# Side-chain swaps in a minibinder against a histidine kinase

This site on a histidine kinase from Alphaproteobacteria posed a mixed chemical problem. A binder had to cover nonpolar patches on the target's helices, satisfy the backbone hydrogen bonds of an exposed strand, and accommodate a cluster of arginines. All structures and binding outcomes described here were predicted computationally, and none was measured in an experiment.

Target sequence: MGGPLESELAFRAQLVIPEQLQLYDYWRRQADGKSMPSRNEIHPSGFKRLLPTISLIDVEHDPKRYRVRLAGTGLRDVYQREMTGTYLDEVQWGFNRDYWLAACYRIVDRKRPAQGIVRAPARGKEHLVQFWLRLPLSNGGKRVDMILCYDSFISTEKAIVLSELVQA

Starting binder, 63 residues: MTEEEKEILILTKKLAMKVMIKEVVKQGKQFEFDEDNEITFKLDENGKPTIATVDGIEFDLTQ

Backbone model:
Amino acid sequence: MGGPLESELAFRAQLVIPEQLQLYDYWRRQADGKSMPSRNEIHPSGFKRLLPTISLIDVEHDPKRYRVRLAGTGLRDVYQREMTGTYLDEVQWGFNRDYWLAACYRIVDRKRPAQGIVRAPARGKEHLVQFWLRLPLSNGGKRVDMILCYDSFISTEKAIVLSELVQA
Amino acid sequence: MTEEEKEILILTKKLAMKVMIKEVVKQGKQFEFDEDNEITFKLDENGKPTIATVDGIEFDLTQ
Repeated sequence: MGGPLESELAFRAQLVIPEQLQLYDYWRRQADGKSMPSRNEIHPSGFKRLLPTISLIDVEHDPKRYRVRLAGTGLRDVYQREMTGTYLDEVQWGFNRDYWLAACYRIVDRKRPAQGIVRAPARGKEHLVQFWLRLPLSNGGKRVDMILCYDSFISTEKAIVLSELVQA
Repeated sequence: MTEEEKEILILTKKLAMKVMIKEVVKQGKQFEFDEDNEITFKLDENGKPTIATVDGIEFDLTQ
């Protein structure tokens, strides 16, 4: 990977869901040349139609923990539990817990967005593929203090259709 | 970076996503990307991808 602009171009090209791209472009604009925006530079009016897909995670330091401040309705529907106010180290037991904790750690350490694709591990939801995006925010300092999250759950059948529509 | 180089980069990364979606569906694999990770491909003689390398881990695409 070349310089920062090349890395941003590569990352953006891998966002296959239009709403992910919309949110990423908004976040990048609000960063205004910085590695990430402050949370007060992010306004819900900039992504109002996406709110059901949006979650917010508070990053606590010393010790490092990740607390769900807000869980989007899409995420709650898939996991069928209240997630607001809980910690990631308590909410996801088993297979995906380490995946999400590692992702949050990297985002906080690198101060860079991350995205990914995983099958939903929830019982009865094994036919869903989760397309996710995680965008770091600060409280005005240089650390990550919050993570802006997007999650879309698409059936395995629709995910295959989507893959055939991606231009390559 | 030239415009041609940008186009090649974009197409390569979109091909990676196309392949990776199928690997998630078929094999239950998990993928994470950030702005610092690297995705490369090895192609056969017809230009079809055979191996994807994500952050140093290889995935066989010929199954």

The binder's first helix lay across target residues from Glu6 to Val16 and from Thr156 to Ala168. Its first strand paired with target Gln115 and Ile117, and an acidic stretch reached toward the arginines. Each variant was compared with the running best, initially this starting design.

## F31H

Binder Phe31, in the first strand, made backbone hydrogen bonds with target Tyr99 and Ile117. With histidine there, the variant was a far poorer predicted binder, and Phe31 stayed.

The variant could not be placed reliably on the target, so its contacts were unknown. Histidine is smaller and more polar than phenylalanine, which suggests that the nonpolar ring helped hold the strand in position for pairing.

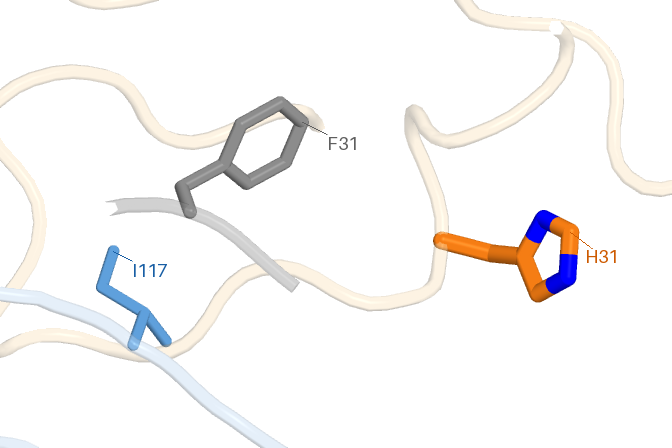
F31H laid onto the earlier design's pose near target Ile117, with the old side chain gray, the new one orange and the target blue. Only one of the repeated predictions is pictured each time, with dashes for its possible hydrogen bonds; a bond that most other predictions lack is treated as absent in the text.

## E32M

Binder Glu32, next along the strand, rested against target Ala103 and Trp132 and formed a salt bridge with Arg106. The swap to methionine gave a better predicted binder, which became the running best.

Met32 kept the Ala103 and Trp132 contacts and also reached target Tyr99 and Ala102, while binder Asp34 took up a salt bridge with Arg106. A flexible nonpolar side chain probably suited this patch of rings and methyl groups better than a carboxylate did.

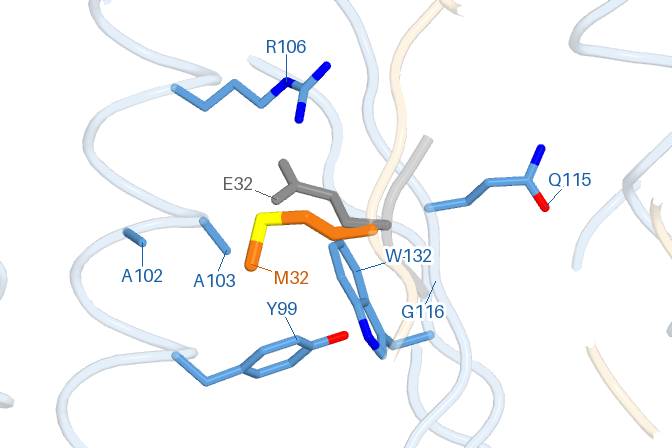
E32M among target Tyr99, Ala102, Ala103, Arg106 and Trp132.

## F31R

Arginine replaced binder Phe31, whose backbone still bonded to target Tyr99 and Ile117. This variant was a poorer predicted binder than the running best and was dropped.

Arg31 preserved those bonds, but elsewhere binder Met17 lost target Val16 and binder Asp34 lost target Ala114, among other shifts. The contacts at position 31 did not explain the decline, though both histidine and arginine pointed to a preference for a nonpolar side chain.

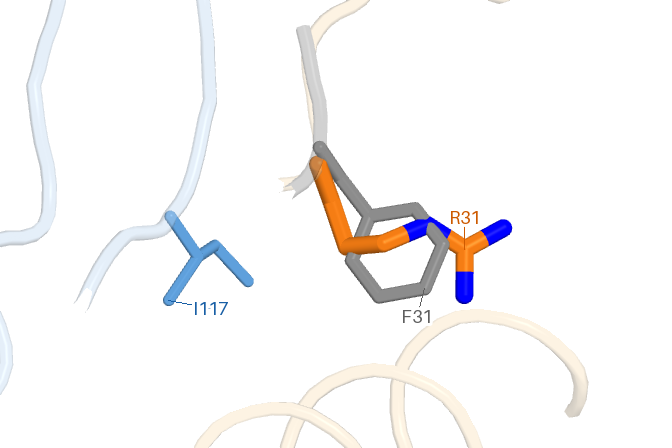
F31R beside target Ile117.

## K13E

On the binder helix, Lys13 touched target Ala10 and Gln14, with a backbone hydrogen bond to the latter. Glutamate made a comparable predicted binder and was not adopted.

Glu13 touched the same residues, hydrogen-bonded to Gln14 and added target Ala13. Since reversing the charge changed so little, its sign seemed unimportant here.

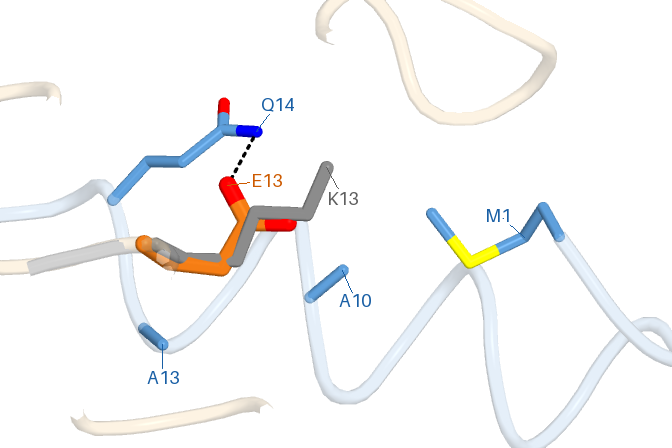
K13E with target Ala10, Ala13 and Gln14.

## K22T

Binder Lys22 lay against target Ser163 and formed a salt bridge with Glu164. The threonine variant was neither a better nor a poorer predicted binder, so lysine remained.

The shorter Thr22 only grazed target Ile160 and Ser163. The lost salt bridge may have been worth little, as is common for ion pairs that compete with water.

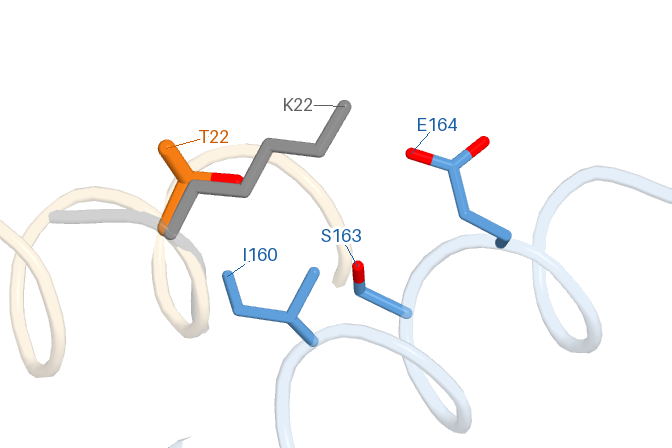
K22T near target Ile160, Ser163 and Glu164.

## L11G

Binder Leu11 contacted Ala168, the last residue of the target chain. Swapping it for glycine left a similar predicted binder, and the running best stood.

Gly11 scarcely reached Ala168, which binder Lys14 now touched. Glycine usually destabilizes helices, yet no clear cost appeared, and the leucine contact was probably peripheral.

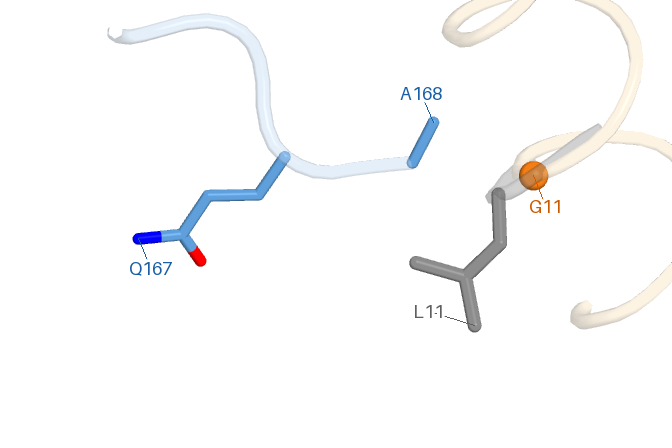
L11G near target Gln167 and Ala168.

## N37S

Binder Asn37, in the loop after the first strand, had no consistent contact with the target. Serine produced a better predicted binder and was carried forward alongside E32M.

Ser37 hydrogen-bonded to target Arg106. Binder Met32 also came against that arginine, while binder Phe33 gained target Phe11 and binder Glu35 gained target Arg112. The short hydroxyl side chain may have positioned Arg106 and helped the surrounding segment settle.

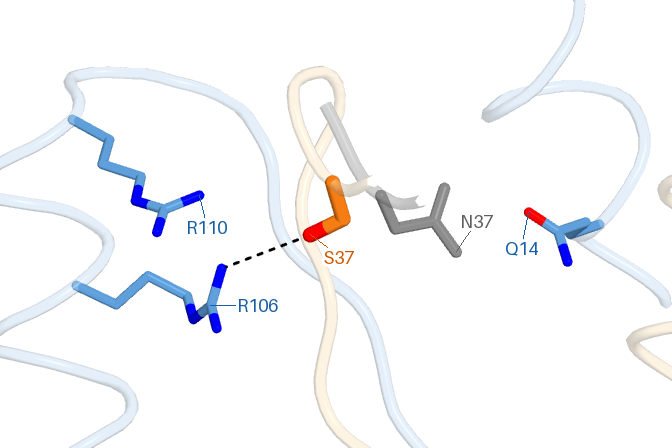
N37S with target Gln14, Arg106 and Arg110.

## M1R

At the binder's amino terminus, Met1 leaned on target Glu6. With arginine, the variant was about as good a predicted binder as E32M/N37S and was not kept.

Arg1 found no lasting partner, despite the opposite charge on Glu6. The chain end was perhaps too mobile to hold a salt bridge.

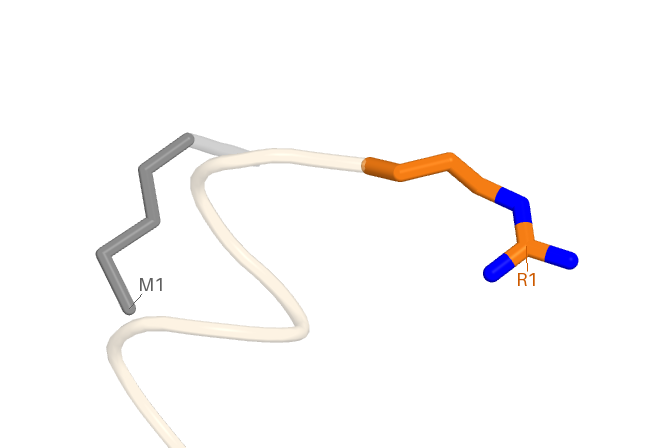
M1R with the old binder laid onto the new pose and no target residue close enough to draw.

## L11A

In the running best, binder Leu11 no longer touched the target consistently. Alanine yielded an equivalent predicted binder, and leucine stayed.

Ala11 likewise lacked a regular partner. Together with the glycine variant, this suggested that the interface depended little on this side chain.

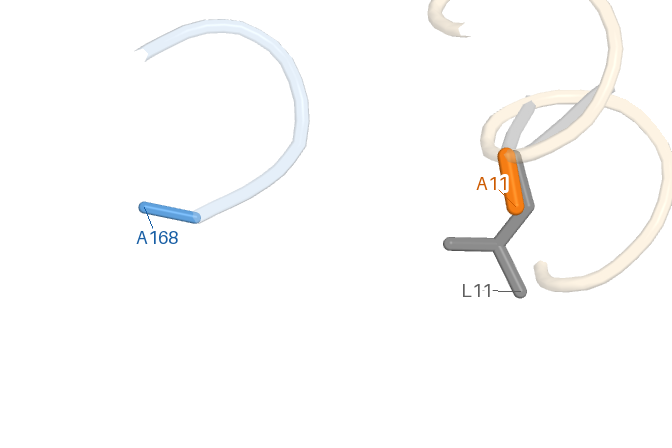
L11A beside target Ala168.

## K14R

Binder Lys14 sat against target Val166. Exchanging it for arginine left predicted binding essentially unchanged, and the swap was set aside.

Arg14 met the same valine. Both side chains have a nonpolar stem and a positive tip, so they probably served the same role.

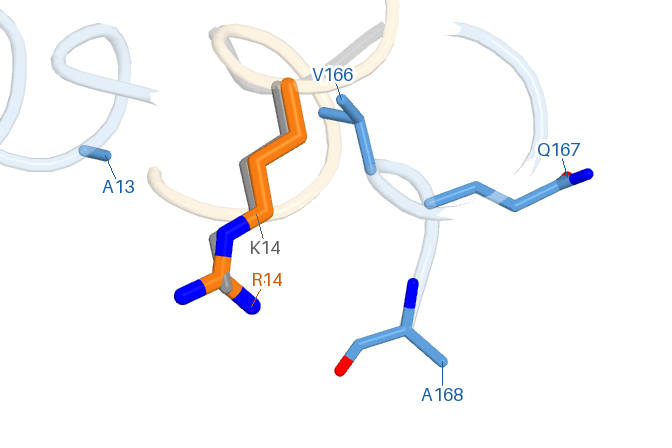
K14R near target Ala13, Val166, Gln167 and Ala168.

## D36Q

Binder Asp36, a loop residue, touched target Arg112 and formed a salt bridge with it. Neutral glutamine gave a predicted binder on a par with the running best, which kept its aspartate.

Gln36 stayed against Arg112 without the salt bridge. That charge pair seemed dispensable, possibly because the acidic binder Glu35 was also close to the arginine.

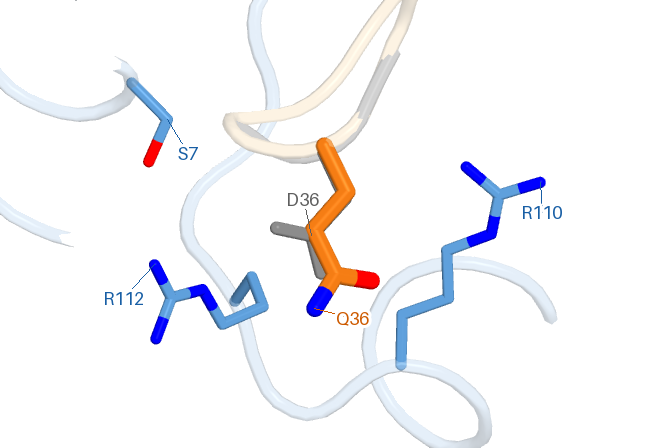
D36Q with target Ser7, Arg110 and Arg112.

## V25I

Late in the binder helix, Val25 touched target Thr156 and Ile160 and made a backbone hydrogen bond to Arg119. The isoleucine variant was a similar predicted binder and went no further.

Ile25 retained all of this and reached target Ala159 too. There appeared to be room for the extra carbon but little reward for it.

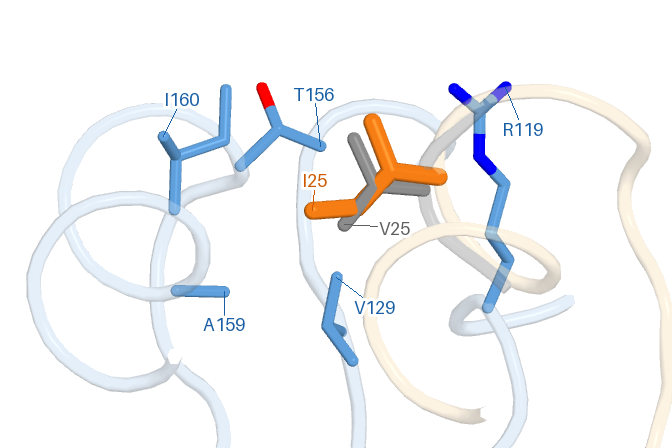
V25I among target Arg119, Val129, Thr156, Ala159 and Ile160.

## K26H

Binder Lys26 had no persistent target partner. Histidine made the design no better or poorer as a predicted binder, and lysine was retained.

His26 came to rest on target Ile160. This contact at the rim probably buried too little surface to matter.

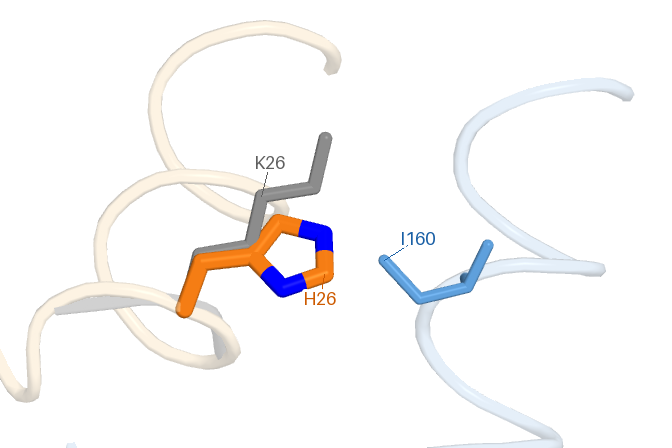
K26H beside target Ile160.

## L9I

Binder Leu9 lay against target Ala10. Its isomer, isoleucine, gave much the same predicted binding, so the running best held.

Ile9 touched target Glu6 and Leu9 as well as Ala10, while binder Lys13 lost its backbone hydrogen bond to target Gln14. These changes may have offset each other, or either aliphatic shape may have sufficed.

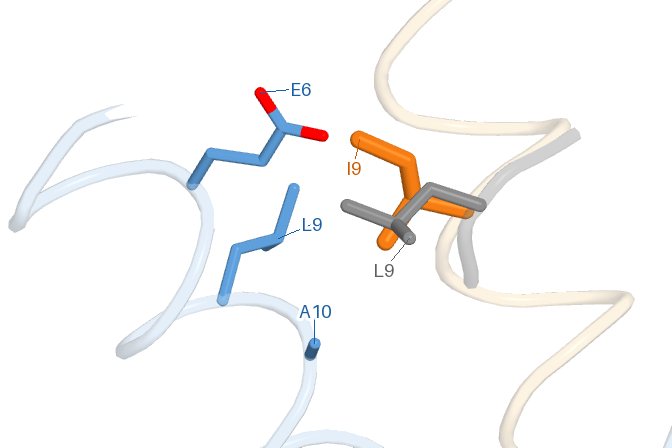
L9I with target Glu6, Leu9 and Ala10.

## K18S

Binder Lys18 contacted target Ser163 and paired its charge with Glu164. The serine variant was a comparable predicted binder and was not carried forward.

Ser18 hydrogen-bonded to target Gln167 and to the backbone of Ser163. These bonds plausibly compensated for a salt bridge of modest value.

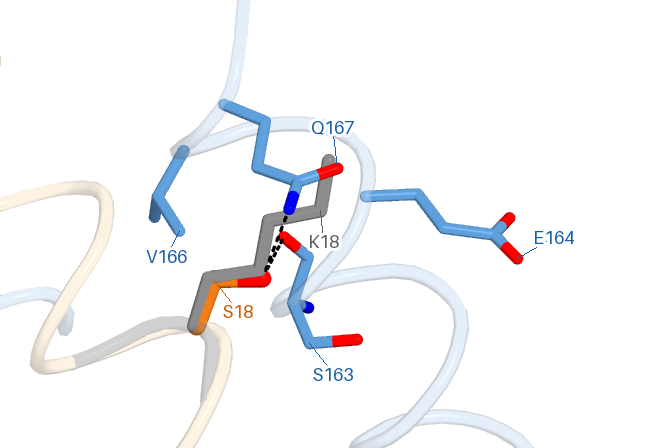
K18S near target Ser163, Glu164, Val166 and Gln167.

## K13V

Binder Lys13 still touched target Ala10 and Gln14, with its backbone hydrogen bond to Gln14. With valine, the variant was a far better predicted binder and became the running best.

Val13 nestled against target Ala10, Ala13 and Gln14 without that bond. Elsewhere, binder Met32 gained a backbone hydrogen bond to target Arg106, while binder Gln30 lost its bond to target Asn96 and binder Phe33 drew away from target Phe11 and Gln14. Glutamate at position 13 had also reached Ala13 without benefit, albeit before N37S, so that contact alone was an unlikely cause. More probably, this alanine-rich surface favored a compact nonpolar side chain over a charge of either sign.

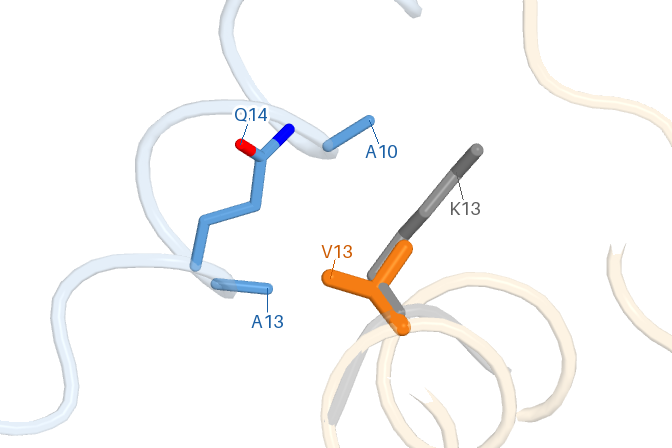
K13V against target Ala10, Ala13 and Gln14.

## What the target wants from a binder

The best design overall was K13V/E32M/N37S, a far better predicted binder than the start, with a confidently modelled interface.

Final sequence: MTEEEKEILILTVKLAMKVMIKEVVKQGKQFMFDEDSEITFKLDENGKPTIATVDGIEFDLTQ

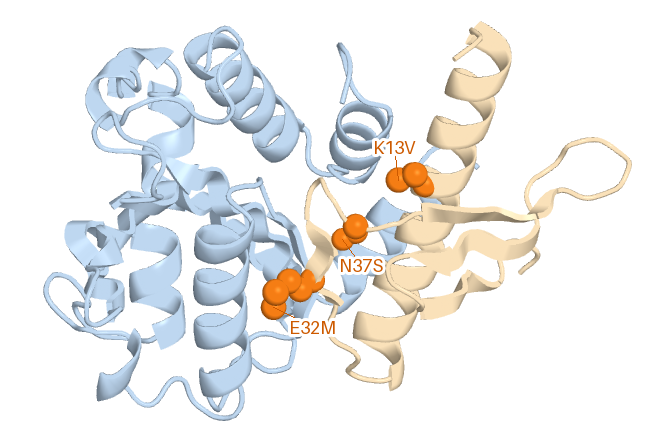
The final complex, with the target pale blue, the binder pale orange and the K13V/E32M/N37S side chains as orange spheres.

The predictions favored nonpolar side chains opposite the target's alanine-rich patches: compact valine at binder position 13, facing target Ala10 and Ala13, and methionine at 32, among target Tyr99, Ala102, Ala103 and Trp132. They also favored a small hydrogen-bonding residue at 37 for target Arg106, and phenylalanine at 31 on the strand paired with target Gln115 and Ile117.

Binder Met17, Met20, Ile21 and Val24 covered the nonpolar surface around target Ile117 and Phe131, while binder Asp34 and Glu35 engaged the arginines. These positions were never swapped, so their importance rested on modelled contacts alone.

The swaps tried at binder positions 1, 9, 11, 14, 18, 22, 25, 26 and 36 made little predicted difference, even when they removed a salt bridge. The predictions argued against histidine or arginine at position 31, and against charged side chains at 13 and 32.